Editing a minibinder against an Amphibacillus acetyltransferase

The target was a putative acetyltransferase from Amphibacillus.

Target sequence: MTFQVIQAQTDKEIADALSIRNQVFIEEQGVDPKIEHDQYDAEAIHFVGYLNQEPIAVARVRIIDHKGKIQRVAVLKSYRNKGYGKKLILAIESFLSEKQISSFYLNAQSQVIEFYQSLGYTVSSEPFYEANIQHVTMAK

Starting binder sequence: NNNEGKPTEEELELLDYAIRKMDFYSAQMIKYALKGDLEKAADYGDEFFKTHAKYYGLAKDKEHKKIFEEMYNAAAKVQNKYLPEYFVFAF

All structures and binding effects described here were computed, and none was measured.

1. The starting design served as the first template, and this round changed aspartate 43 to phenylalanine, tyrosine 56 to phenylalanine and phenylalanine 89 to aspartate. In binder helix 2, Asp43 had formed a salt bridge with target Lys77, and Tyr56 had rested on target Tyr129. Phe89, in the binder's tail, had touched target Val24, Gln29, Ala74, Arg80 and Gln109, pairing backbones with the last. The variant was expected to bind about as well, so the template stayed. Phe56 still met target Tyr129, the salt bridge vanished, and Asp89 traded the old contacts for a hydrogen bond to target Gln29. Gains and losses may have cancelled.

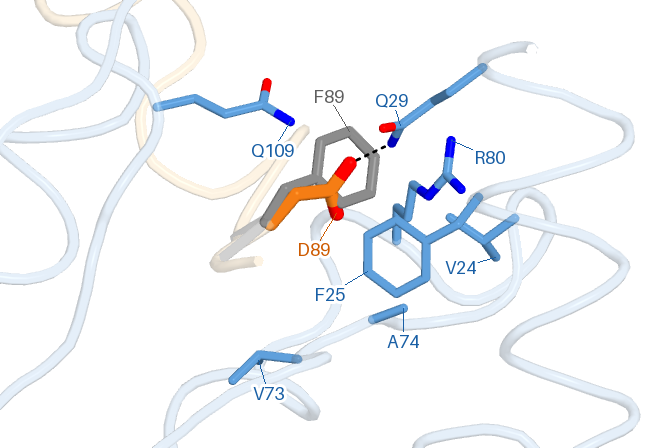
Phenylalanine 89 (gray) to aspartate (orange), with target residues including Val24, Gln29 and Gln109 in blue. Dashes in these pictures mark polar contacts in a single prediction; only those that persist from model to model count as bonds in the text.

2. Leucine 38 to alanine shortened a helix 2 side chain that had no lasting contact with the target. Predicted binding was essentially unchanged, and the edit was dropped. Ala38 was equally uninvolved, although binder Lys50 came away from target Glu28.

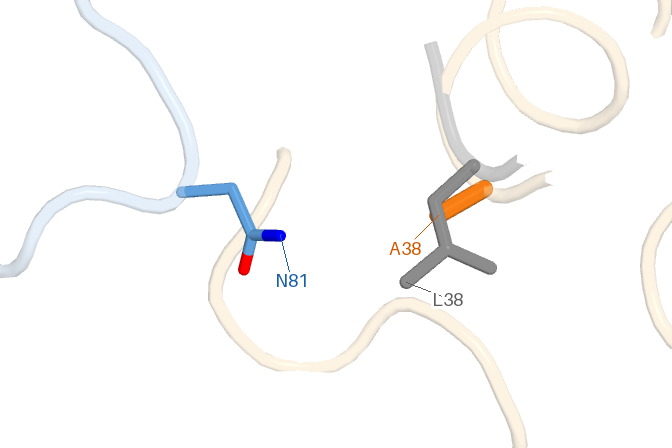
Leucine 38 to alanine, with target Asn81.

3. Lysine 81 to glutamate reversed a charge in helix 3, where the lysine had only grazed target Glu114. The design was expected to be neither a stronger nor a weaker binder, and the template stood. Glu81 also just brushed that residue, probably too lightly for its charge to matter.

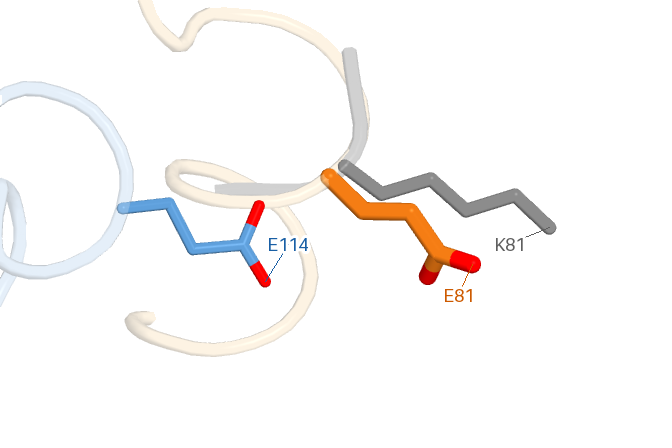
Lysine 81 to glutamate, beside target Glu114.

4. Alanine 76 to serine added a hydroxyl where helix 3 lay against target Gln111. A comparable binder was expected, and the edit was not kept. Ser76 held the same contact, suggesting that either small side chain fitted.

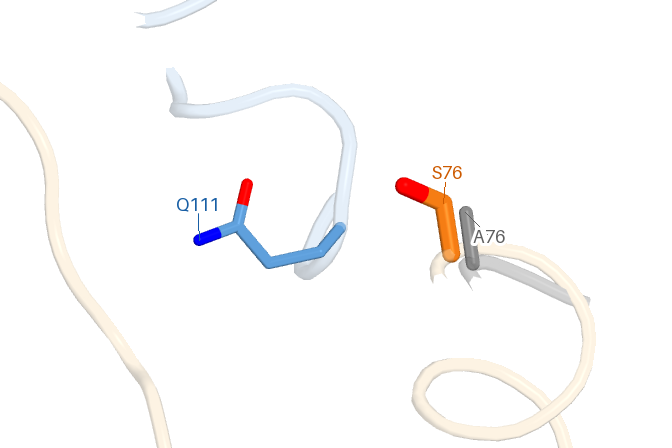
Alanine 76 to serine, beside target Gln111.

5. This round combined aspartate 46 to asparagine, tyrosine 56 to glycine and glutamine 79 to arginine. Binder Asp46 had sat near the like charge of target Glu28, while Tyr56 and Gln79 had leaned on target Tyr129 and Gln111, respectively. The result was expected to be a weaker binder and was set aside. Its placement on the target was too uncertain to read contacts. Glycine removed a ring and may have loosened helix 2, but no single edit could be blamed.

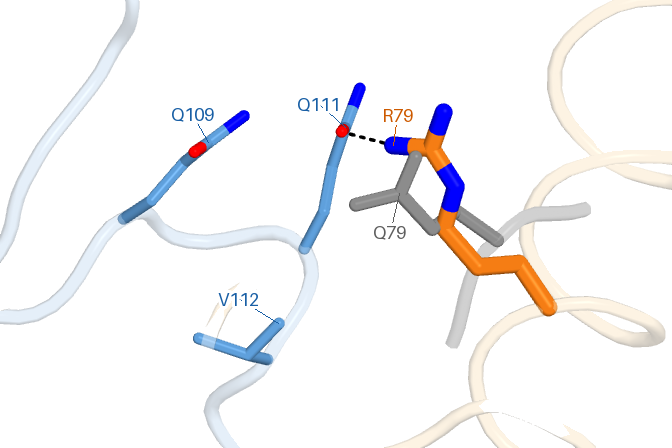
Glutamine 79 to arginine, with target Gln109, Gln111 and Val112.

6. Glutamate 85 to glycine altered a tail residue that had met target Asn81 through both packing and a backbone hydrogen bond. This design was expected to be a stronger binder and became the template. Binder Gly85 kept only the backbone bond, so the contacts did not explain the gain. Glycine's flexibility may have let the tail settle with less strain.

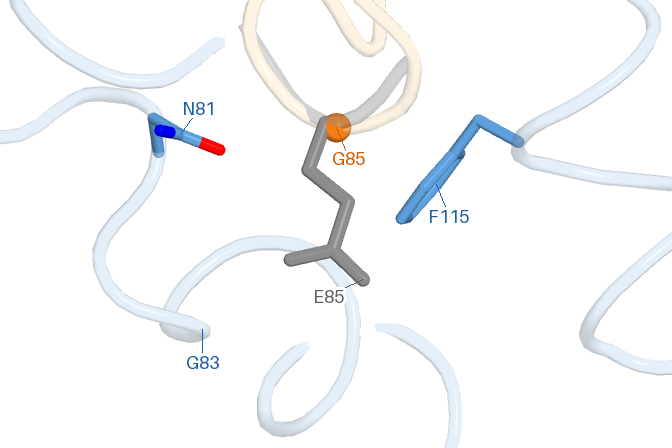
Glutamate 85 to glycine, with target Asn81, Gly83 and Phe115.

7. Tyrosine 86 to arginine replaced the next tail residue, which had rested against target Asn81. A weaker binder was expected, and the tyrosine stayed. The complex could not be modelled reliably, but a flat ring plausibly suited this surface better than a flexible, charged side chain.

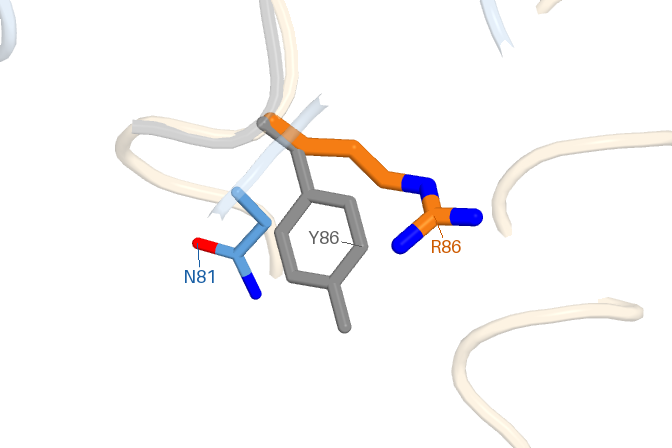
Tyrosine 86 to arginine, beside target Asn81.

8. Glutamine 79 to aspartate put a shorter, acidic residue where helix 3 had touched target Gln111. The variant was expected to be a weaker binder, leaving the template in place. No dependable arrangement emerged to show why. Aspartate's low helix propensity may have been a cost in this particular template.

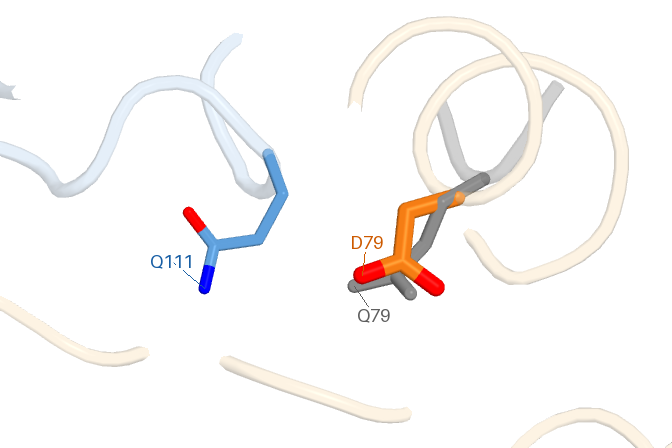
Glutamine 79 to aspartate, beside target Gln111.

9. The edits were tyrosine 72 to methionine, phenylalanine 89 to tyrosine and phenylalanine 91 to arginine. Binder Tyr72, in helix 3, had hydrogen bonded to target Gln111 and touched target Gln134. In the tail, Phe89 had lain against target Val24, Gln29, Arg80 and Gln109, and the terminal Phe91 among target Phe25, Val31, Ile35, Glu36, Arg72, Glu130 and His135. The combination was expected to be a far stronger binder and became the template. Met72 kept only the Gln134 contact, and Tyr89 kept most of its predecessor's. Arg91 gave up much of the packing but formed a salt bridge with target Glu36, despite lying near the positive target Arg72. The pocket's acidic groups may have favored a cation, though the credit could not be divided among the edits.

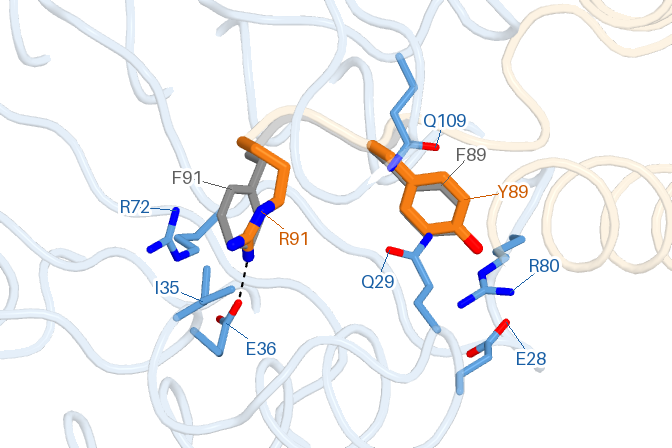
Phenylalanine 91 to arginine and phenylalanine 89 to tyrosine, with target residues including Gln29, Glu36, Arg72 and Gln109.

10. Next came phenylalanine 49 to isoleucine, glutamate 69 to aspartate and arginine 91 to tyrosine. Phe49, in helix 2, had touched target Gln111, Glu69 in helix 3 had skimmed target Tyr129, and Arg91 had paired with target Glu36. These edits were expected to give a weaker binder and were discarded. Ile49 kept its contact, Asp69 hydrogen bonded to target Tyr129, and Tyr91 packed widely, with hydrogen bonds to target Glu36 replacing the salt bridge. Losing that charge pair was one possible cause, but the other edits could have contributed.

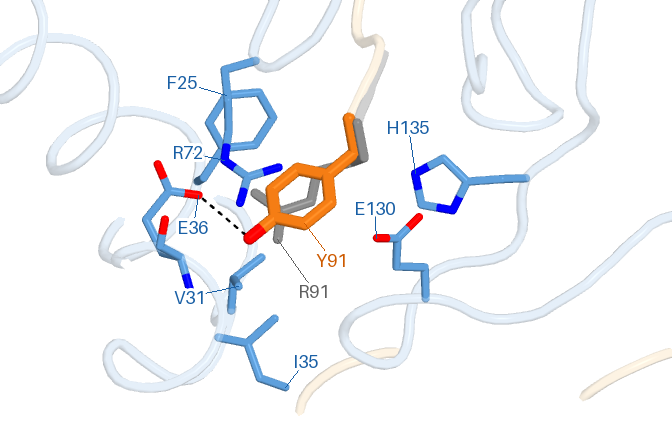
Arginine 91 to tyrosine, with target residues including Phe25, Glu36, Arg72 and Glu130.

11. Aspartate 46 to isoleucine changed the helix 2 residue that had faced the acidic target Glu28. A far stronger binder was expected, and it became the template. Ile46 settled against that glutamate, binder Lys50 hydrogen bonded to the backbone of target Glu27, and binder Glu69 bonded to target Tyr129 and Gln134. Exchanging repulsion for packing probably seated the helix better. Asparagine had also removed the charge in round 5, but the accompanying edits obscured its effect.

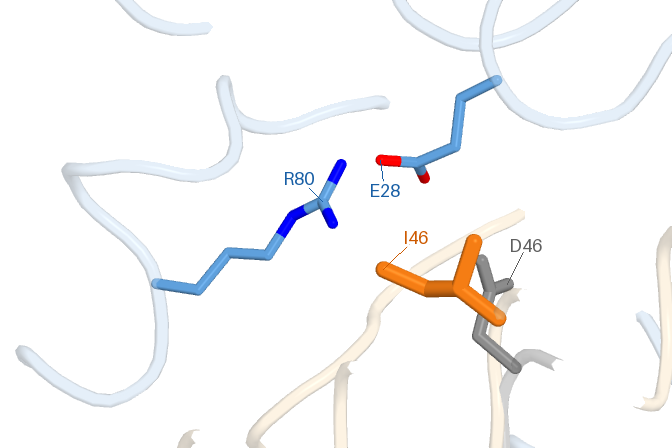
Aspartate 46 to isoleucine, with target Glu28 and Arg80.

12. Glutamate 70 to aspartate trimmed a helix 3 residue lying off the interface. Binding was expected to stay about level, and the template was retained. Asp70 made no persistent contact either. Neighboring Glu69 lost its hydrogen bonds to the target, which suggested that they contributed little.

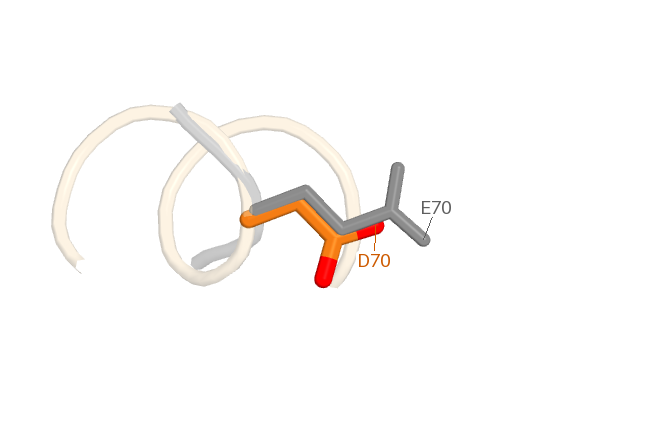
Glutamate 70 to aspartate, with no target residue near enough to show.

13. Threonine 51 to isoleucine altered a helix 2 position with no regular partner on the target. The variant was expected to be a similar binder and was not adopted. Ile51 likewise stayed clear of the target, the likely reason it mattered little, and binder Glu69 again lost its hydrogen bonds.

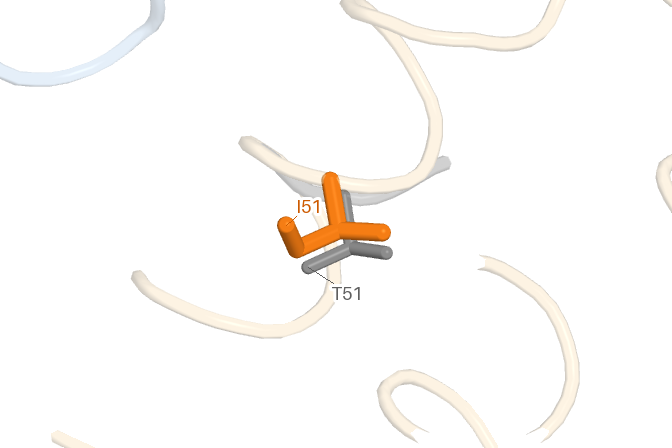
Threonine 51 to isoleucine, with no target residue in range.

14. This round joined isoleucine 46 to valine, glutamate 69 to glutamine and tyrosine 86 to glutamate. Ile46 had pressed on target Glu28, Glu69 had bonded to target Tyr129 and Gln134, and Tyr86 had covered target Arg80 and Asn81. The design was expected to be a far weaker binder, so the template held. Val46 kept its contact, Gln69 scarcely reached target Tyr129, and Glu86 touched only target Arg80. Rounds 7, 12 and 13 made the lost ring a likelier cause than the lost hydrogen bonds, although no edit was isolated here.

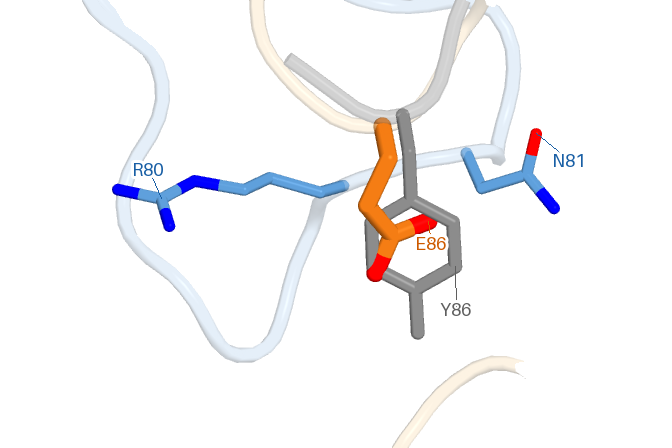
Tyrosine 86 to glutamate, with target Arg80 and Asn81.

15. Glutamate 13 to lysine, in helix 1, accompanied threonine 51 to isoleucine and glutamine 79 to aspartate. Of the old residues, only Gln79 had consistently met the target, at Gln111. About equal binding was expected, and none of the edits was kept. Asp79 preserved that contact, while Lys13 and Ile51 stayed off the interface. Aspartate here had weakened predicted binding in round 8, so perhaps the newer template, or the companion edits, absorbed its cost.

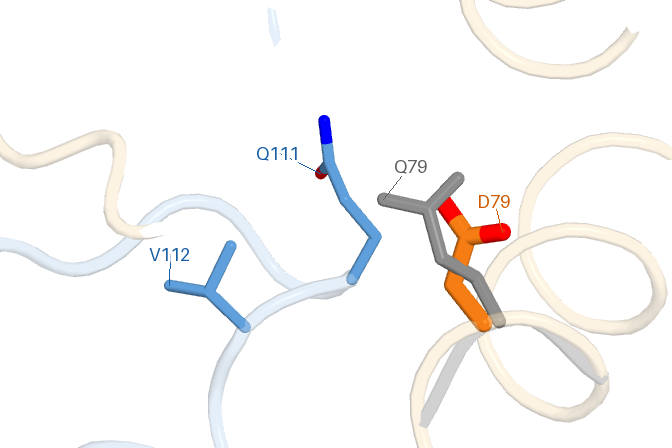
Glutamine 79 to aspartate, with target Gln111 and Val112.

16. Lysine 65 to arginine swapped basic residues at a helix 3 site lacking any stable target contact. Expected binding hardly moved, and the lysine remained. Arg65 found no partner either, consistent with a conservative edit outside the interface.

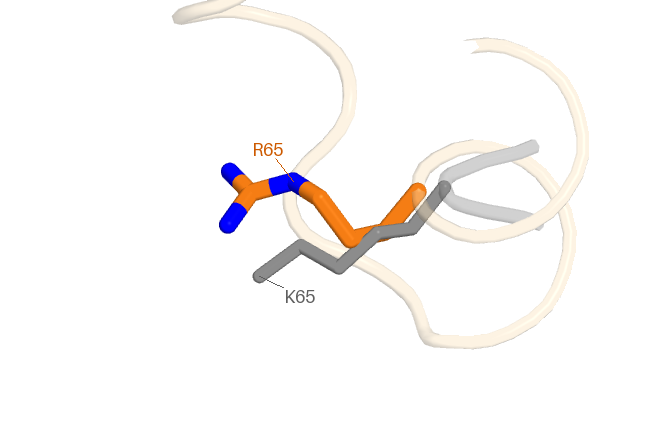
Lysine 65 to arginine, with no target residue close enough to draw.

The best design was the template from round 11, expected to be a far stronger binder than the start. It carried aspartate 46 to isoleucine, tyrosine 72 to methionine, glutamate 85 to glycine, phenylalanine 89 to tyrosine and phenylalanine 91 to arginine, and its interface was predicted with confidence.

Final binder sequence: NNNEGKPTEEELELLDYAIRKMDFYSAQMIKYALKGDLEKAADYGIEFFKTHAKYYGLAKDKEHKKIFEEMMNAAAKVQNKYLPGYFVYAR

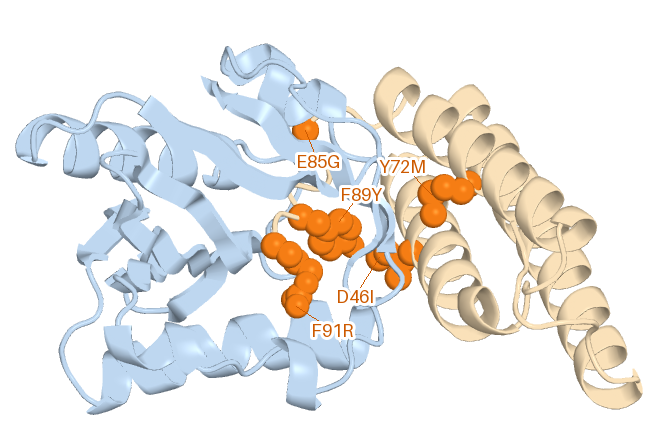
The final complex, with the target pale blue, the binder pale orange and side chains that differ from the start as orange spheres.

The predictions favored a binder whose tail, at positions 89 to 91, paired its backbone with target Arg72, Val73, Asn107 and Gln109. The preferred tail had glycine at 85, an aromatic ring at 86 against target Arg80 and Asn81, and a nonpolar Val88 against target Phe115. Its Tyr89 hydrogen bonded to target Glu28, and its Arg91 formed salt bridges with target Glu36 and Glu130, though both arrived together with Met72 and were never tested alone.

On the helices, the predictions favored a nonpolar isoleucine at binder position 46, facing target Glu28. Binder Phe49, Ala76, Gln79 and Asn80 gathered around target Gln111, while binder His52 and Tyr56 lay on target Tyr129. Edits away from the interface made little difference. The choices to avoid, by these predictions, were aspartate at 46, a charged replacement for the ring at 86 and, less consistently, aspartate at 79.